# Tuning an antibody Fv against a DNA-binding protein

The surface covered by this Fv lay near the N-terminus of its target, a DNA-binding protein: a helix rich in basic residues, a short loop and the start of the next helix. All structures and outcomes here were predicted by computation, and none came from an experiment.

Target: MTVNRKELARRIAHTGGYNIGDVERILEIYEDVVVTALLSGEEIKHGKLHKIILQELPVKKAFDGLNKKYFVREAKRVPKYKPLTRITDIELPAKEE

Starting Fv: VH: QVQLQQSGAELVKPGASVKLSCKASGYTFTMYGIYWVKQRPGQGLEWIGEIAILFDIKNFNEKFKSKATLTVDKSSSTAYMQLSSLTSEDSAVYYCTRVGGEDYWGQGTLVTVSA VL: DIQMTQSPASLSVSVGETVTITCRASENVNGYLAWYQQKQGKSPQLLVYAADNLADGVPSRFSGSGSGTQYSLKINSLQSEDFGSYYCQHEYRFPTTFGGGTKLEIK

Backbone model:
């Protein structure tokens, strides 16, 4: 089972005693707020679950296989997820075959 | 394995109170809600109220707000519903249900209110 | 409170037929709608959650659909074990009310 945003909203609502509609709206806003912060060059730390950092990718000579040419890829920053302790401490038994 | 084991049938007199139990196992008790449902013989399902256990938050159907009291004992992973001032209209099967993931239902407790 | 109007109240059909049960909410419940099956003398069992997701172990002949205020449960190629009562429930906000039920009987 994959837990999507609607199911997350449902679970949060029943854990905390909230209306599901309100929780779903908050989670939708959360997605937008996180993206907006990253686009402005800010990083995210979400408690002990994870952080999102902006990783520097340096100038690199790259090969365009379609045109069989080298080109210079400019330096850029890309978001990267880093798990924190509440995630890294999770161990599950192996799946049965 | 998730299980909700409800207490046995009750035969009670009008005006008395009864406390029904719902013992949960197989999951993290505090991370889910439990709600209660009434079903009179041959009738549909009525939602009574829900307890969100982590922070002890309760929500009730207005019809049952003065009738039902919801509590939990976290140490025994048991939810309780007390019904007060019983009348013949309270004669029904009562279910407890875990919610906030896959739903699991208890087997039901029959309450019979008879003079 | 959100009112759930379920139809039909009862239905007499033969094995192998296709059945559709409908549920109308008095307000938008944004897909937070579940379907339950209840066999006589048993507790209800979840069939569909979030309008169109089958619960684990539910046969693929069951399907849910709908959005907003209108939702349906469809049973293709009805089997003898499918007879019983069916209920919808919204979970959009408290109180999370049930529909009046549909009794599905063998013709």
């Amino acid at each position: 089972m994959t837990v999507n945003r609607k199911e997350l909203a449902r679970r949060i609502a029943h854990t905390g005693g909230y209306n599901i509609g309100d929780v779903e709206r908050i989670l939708e806003i959360y997605e937008d707020v996180v993206v907006t912060a990253l686009l402005s060059g800010e990083e995210i730390k979400h408690g002990k679950l994870h952080k999102i950092i902006l990783q520097e990718l340096p100038v690199k000579k790259a090969f365009d296989g379609l045109n069989k040419k080298y080109f210079v890829r400019e330096a850029k920053r890309v978001p990267k997820y880093k798990p924190l302790t509440r995630i890294t401490d999770i161990e599950l038994p192996a799946k049965e075959e | 394995q998730v299980q909700l084991q409800q207490s046995g049938a009750e035969l009670v007199k009008p005006g008395a109170s009864v406390k029904l139990s719902c013992k949960a196992s197989g999951y993290t008790f505090t991370m889910y809600g439990i709600y209660w449902v009434k079903q009179r013989p041959g009738q549909g399902l009525e939602w009574i109220g829900e307890i969100a256990i982590l922070f002890d938050i309760k929500n009730f159907n207005e019809k049952f707000k003065s009738k039902a009291t919801l509590t939990v004992d976290k140490s025994s992973s048991t939810a309780y519903m007390q019904l007060s001032s019983l009348t013949s209209e309270d004669s029904a099967v009562y279910y407890c249900t875990r919610v906030g993931g896959e739903d699991y239902w208890g087997q039901g407790t029959l309450v019979t209110v008879s003079a | 409170d959100i009112q759930m109007t379920q139809s039909p109240a009862s239905l007499s059909v033969s094995v192998g037929e296709t059945v559709t049960i409908t549920c109308r909410a008095s307000e938008n419940v944004n897909g937070y709608l579940a379907w339950y099956q209840q066999k006589q003398g048993k507790s209800p069992q979840l069939l569909v959650y979030a309008a169109d997701n089958l619960a684990d172990g539910v046969p693929s002949r069951f399907s849910g659909s709908g959005s907003g205020t209108q939702y349906s449960l469809k049973i293709n190629s009805l089997q003898s074990e499918d007879f019983g009562s069916y209920y919808c429930q919204h979970e959009y906000r408290f109180p999370t009310t049930f529909g009046g039920g549909t009794k599905l009987e063998i013709k």

Numbering runs sequentially along each chain. HC and LC mark the antibody's heavy and light chains, and residues without a chain label belong to the target. Each variant was built on and compared with the reference, the best design up to that point.

## HC L54Y + LC N30D

This pair was predicted to stabilize the complex and became the reference. LC D30 kept the backbone hydrogen bond to K6 and added a salt bridge to it, but traded a hydrogen bond with E24 for a nearby like charge. HC Y54 lay against T15, as the leucine had, and HC F55 gained contact with G16. Either replacement could have supplied the benefit.

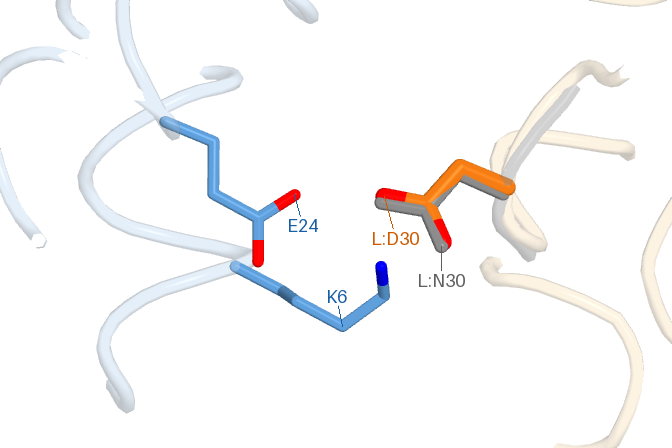
LC N30D beside K6 and E24, with the old side chain gray, the new one orange and target residues blue. In every panel, a dashed line is a polar contact in that particular model; the text goes by what most predictions agree on, which may be fewer bonds.

## HC G33Q + LC D30N

With these replacements, the design ranked far lower. HC Q33 packed and hydrogen-bonded against H14, which glycine had only grazed, but HC E50 lost its own bond to H14, and HC F55 and HC I57 lost their packing on G16 and G17. LC N30 gave up the K6 salt bridge. The glutamine may have crowded an already occupied site.

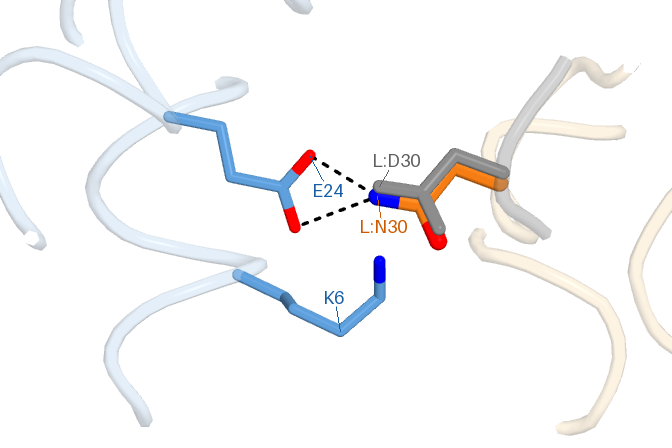
LC D30N with target K6 and E24.

## HC E50H + HC Y54Q

The variant was much less likely to bind, by the model. Previously, HC E50 had hydrogen-bonded to H14 and HC Y54 had covered T15. No reliable pose emerged, so the damage could not be traced to either position.

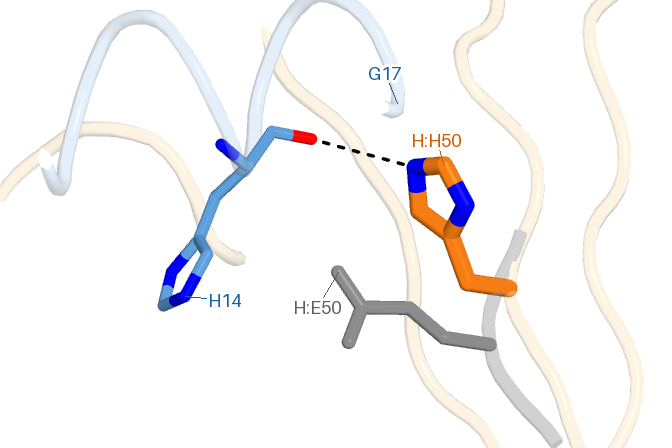
HC E50H near target H14 and G17.

## HC I53L + LC D30N

This combination came out behind in the prediction. HC L53 only brushed T15, like the isoleucine before it. LC N30 exchanged the K6 salt bridge for a hydrogen bond to E24, and HC F55 left G16. New hydrogen bonds elsewhere, including LC Y92 to R25, evidently did not compensate.

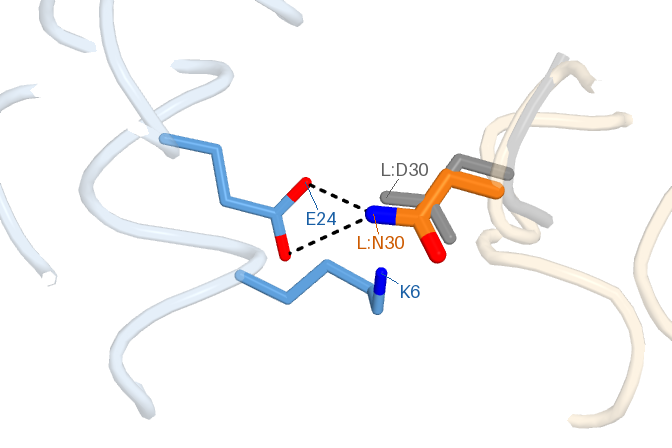
LC D30N shown against target K6 and E24.

## HC N59L + LC Y32R

Together, these were predicted to destabilize the complex. HC position 59 remained marginal to G17. The LC Y32 ring had rested on K6, I20 and E24 and hydrogen-bonded to E24. Arginine formed a salt bridge with E24, but lost the packing and put positive charge near K6. Neighboring hydrogen bonds to K6, H14 and I20 also disappeared, suggesting that the ring had helped seat the light chain.

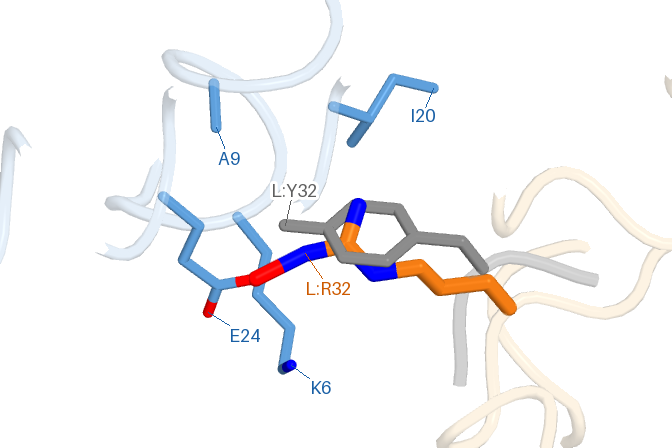
LC Y32R among target K6, A9, I20 and E24.

## HC D103F + LC E91P

The ranking hardly moved with this pair, and the reference stayed. Both acids lost their salt bridges to R10, and the LC E91 hydrogen bond to H14 went too. Meanwhile, LC P91 settled against I20 and HC Y35 against H14, so nonpolar contact may have offset the lost charge pairs.

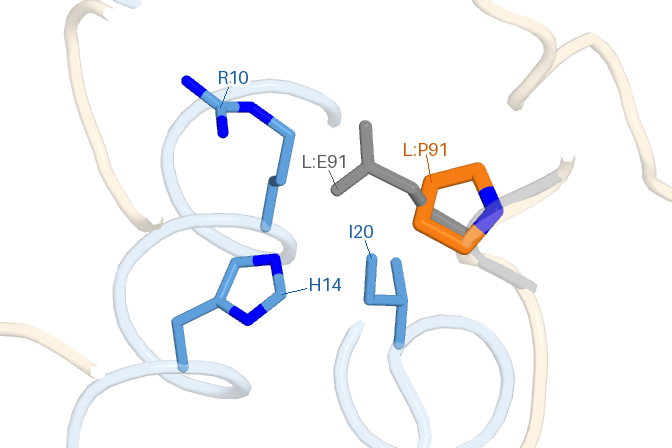
LC E91P with target R10, H14 and I20.

## HC Y54Q + LC E91R

These replacements ranked far below the reference and gave no trustworthy pose. Arginine in place of the acid that had paired with R10 could have caused repulsion. However, the tyrosine covering T15 was also removed, leaving the cause unresolved.

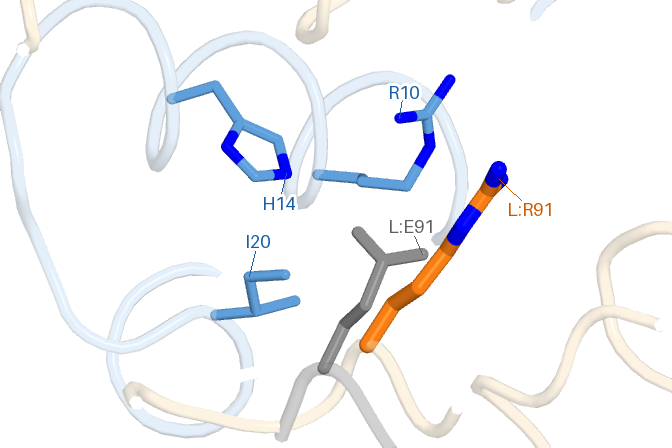
LC E91R near target R10, H14 and I20.

## HC Y54N + LC Y92S

The prediction put this variant far behind, and the model could not place it with confidence. Small polar side chains replaced the rings that had rested on T15 and G21. Every polar amide tried at HC 54 had fared badly, hinting at a need for nonpolar bulk, though each came with another replacement.

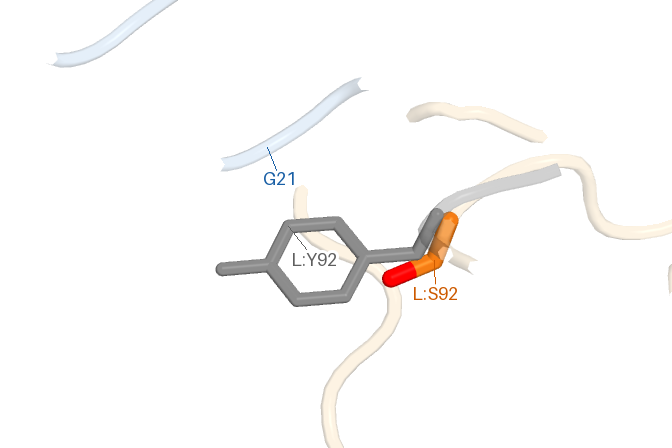
LC Y92S beside target G21.

## HC A52G + LC L33V

This variant ranked higher and took over as the reference. HC A52 had pressed against G16, whereas glycine only skimmed H14 through G17. HC Y54 gained a backbone-to-backbone hydrogen bond with T15, HC N59 bonded to the G17 backbone, and HC I57 reached Y18, although HC F55 left G16. Removing the methyl plausibly let CDR-H2 settle closer. LC position 33 made no lasting target contact either way, but an indirect contribution remained possible.

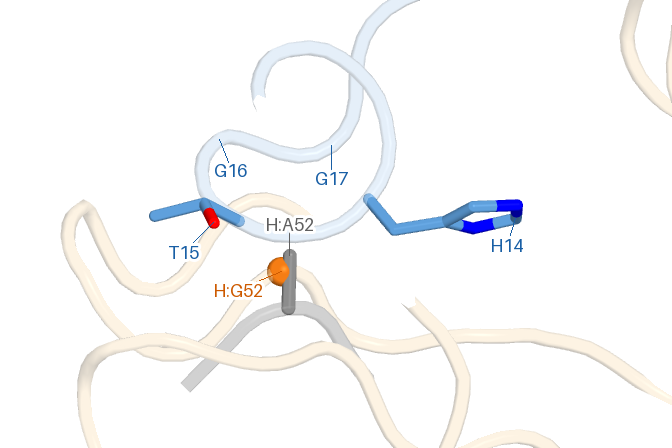
HC A52G alongside target H14, T15, G16 and G17.

## HC G100F

On its own, HC G100F was predicted to destabilize the complex. The ring packed against R10, R11 and H14, which glycine had scarcely reached, but the neighboring HC G101 lost its backbone hydrogen bond to R10. CDR-H3 probably needed the small size or backbone freedom of glycine more than the extra packing.

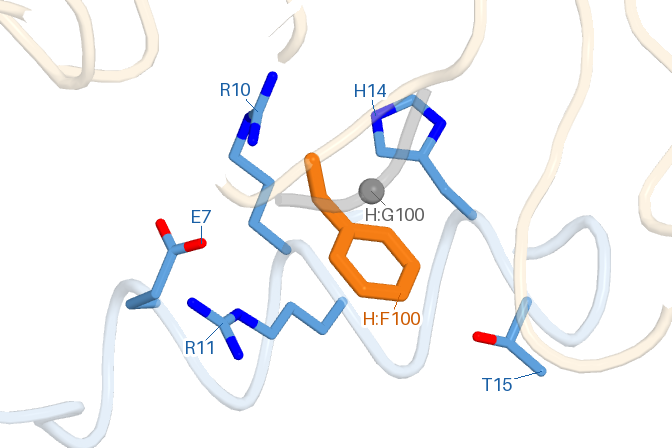
HC G100F facing target E7, R10, R11, H14 and T15.

## HC G100L + LC Y92F

This pair was less likely to bind, by the model. HC L100 made the same contacts as phenylalanine had, and the same HC G101 bond vanished. LC F92 preserved the tyrosine's packing on G21 and its backbone bonds to I20 and G21. That pointed to bulk at HC 100 as the likelier cause.

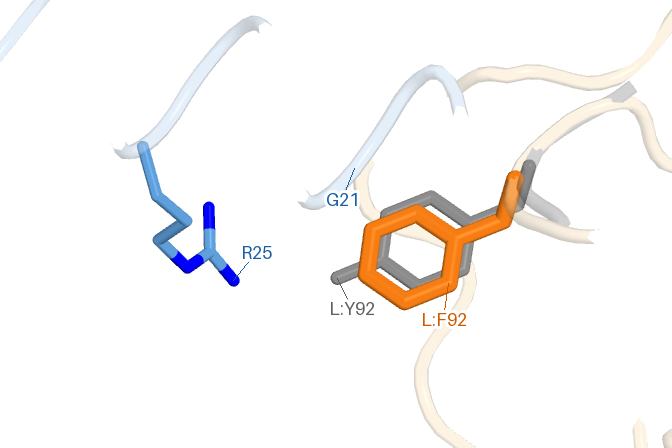
LC Y92F with target G21 and R25.

## HC N59G + HC D103K

The design ranked lower with these replacements. HC G59 could not keep the asparagine's hydrogen bond to the G17 backbone, and HC K103 replaced the R10 salt bridge with a glancing contact. HC F55 did gain packing on Y18. Since losing that bridge had been tolerated earlier, the missing asparagine or the added positive charge seemed more suspect.

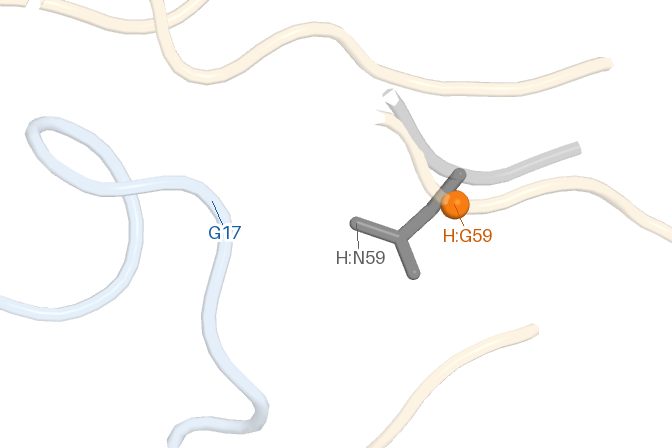
HC N59G beside target G17.

## HC I57R

HC I57R came out ahead in the prediction and was carried forward as the reference. Isoleucine had only packed against G17 and Y18. Arginine lay along G16 and Y18 and hydrogen-bonded to the backbones of G16 and G17, while HC F55 also met Y18. Glycines leave their backbone exposed, which probably suited a long side chain ending in hydrogen-bond donors.

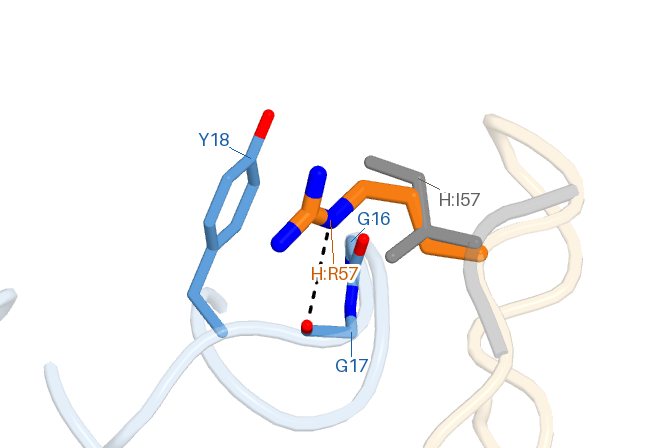
HC I57R with target G16, G17 and Y18.

## HC I34M + LC D30N

This variant ranked about level with the reference and was not kept. HC position 34 had no stable target contact before or after. LC N30 again swapped the K6 salt bridge for a hydrogen bond to E24, and LC Y32 gained a bond to the K6 backbone. The tie suggested that reverting LC 30 had not been the main problem in earlier variants.

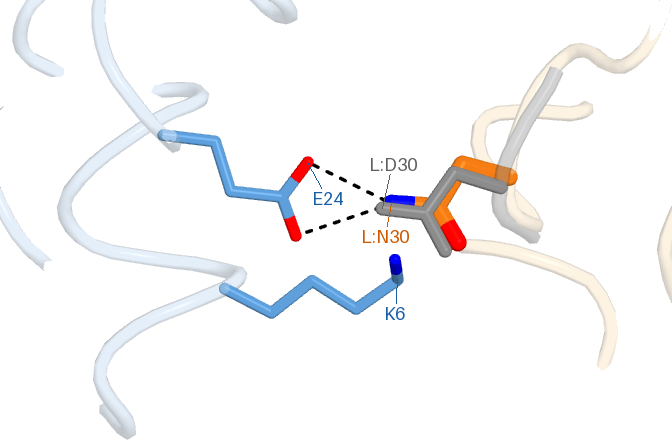
LC D30N next to target K6 and E24.

## HC Y32F + HC G52K

These were predicted to destabilize the complex severely, and no credible pose was found. HC Y32 had only grazed H14 and T15, and it lost just a hydroxyl. Lysine at HC 52, where glycine had faced H14 through G17, was the more plausible source of a clash, although it was not tested alone.

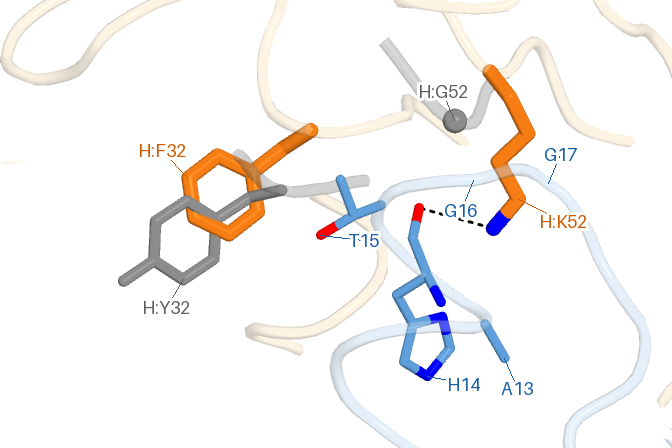
HC G52K + HC Y32F near target A13 through G17.

## HC D103E + LC R93K

The prediction was essentially unchanged by this pair, so the reference stood. LC K93 packed against N19 as arginine had. HC E103 kept its negative charge but lost the R10 salt bridge, again suggesting that this bridge was dispensable.

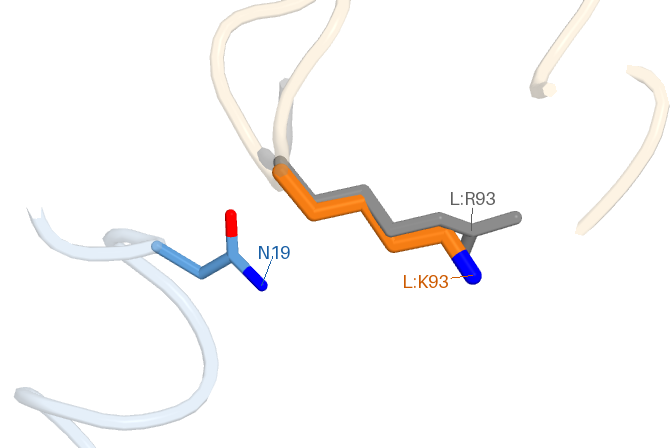
LC R93K beside target N19.

## What this target wants from a binder

The best design carried HC A52G + HC L54Y + HC I57R + LC N30D + LC L33V. It ranked far higher than the starting Fv, with moderate confidence in its predicted interface.

Final Fv: VH: QVQLQQSGAELVKPGASVKLSCKASGYTFTMYGIYWVKQRPGQGLEWIGEIGIYFDRKNFNEKFKSKATLTVDKSSSTAYMQLSSLTSEDSAVYYCTRVGGEDYWGQGTLVTVSA VL: DIQMTQSPASLSVSVGETVTITCRASENVDGYVAWYQQKQGKSPQLLVYAADNLADGVPSRFSGSGSGTQYSLKINSLQSEDFGSYYCQHEYRFPTTFGGGTKLEIK

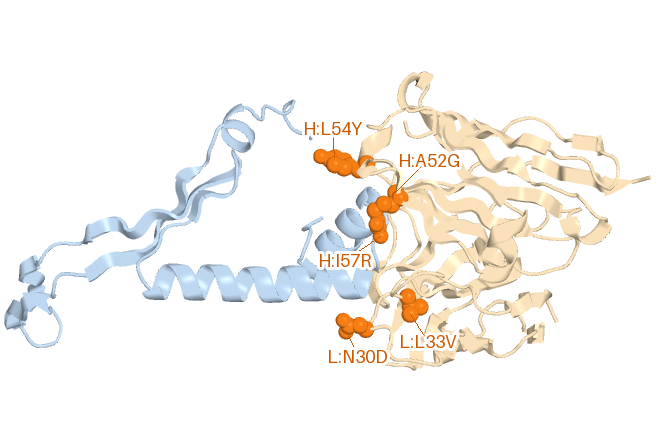
The whole final complex, with the target pale blue, the binder pale orange and side chains that differ from the start as orange spheres.

The predictions favored a close fit to the backbone from H14 through G17. That meant glycine at HC 33 and HC 52, nonpolar bulk such as tyrosine at HC 54, and hydrogen-bond donors at HC 57 and HC 59. Arginine at HC 57 was the only gain tied to a single replacement. HC E50 and HC V99 held H14, while glycine at HC 100 appeared to preserve the HC G101 backbone bond to R10.

On the light chain, the predictions favored aromatic rings at LC 32, across K6, I20 and E24, and at LC 92, over G21. LC F94 covered G17 through N19 but was never varied. Aspartate or asparagine seemed acceptable at LC 30, and the salt bridges to R10 looked replaceable.

The predictions argued against bulk at the glycine positions, polar amides at HC 54 and added positive charge near K6 or R10, although most of that evidence came from paired replacements.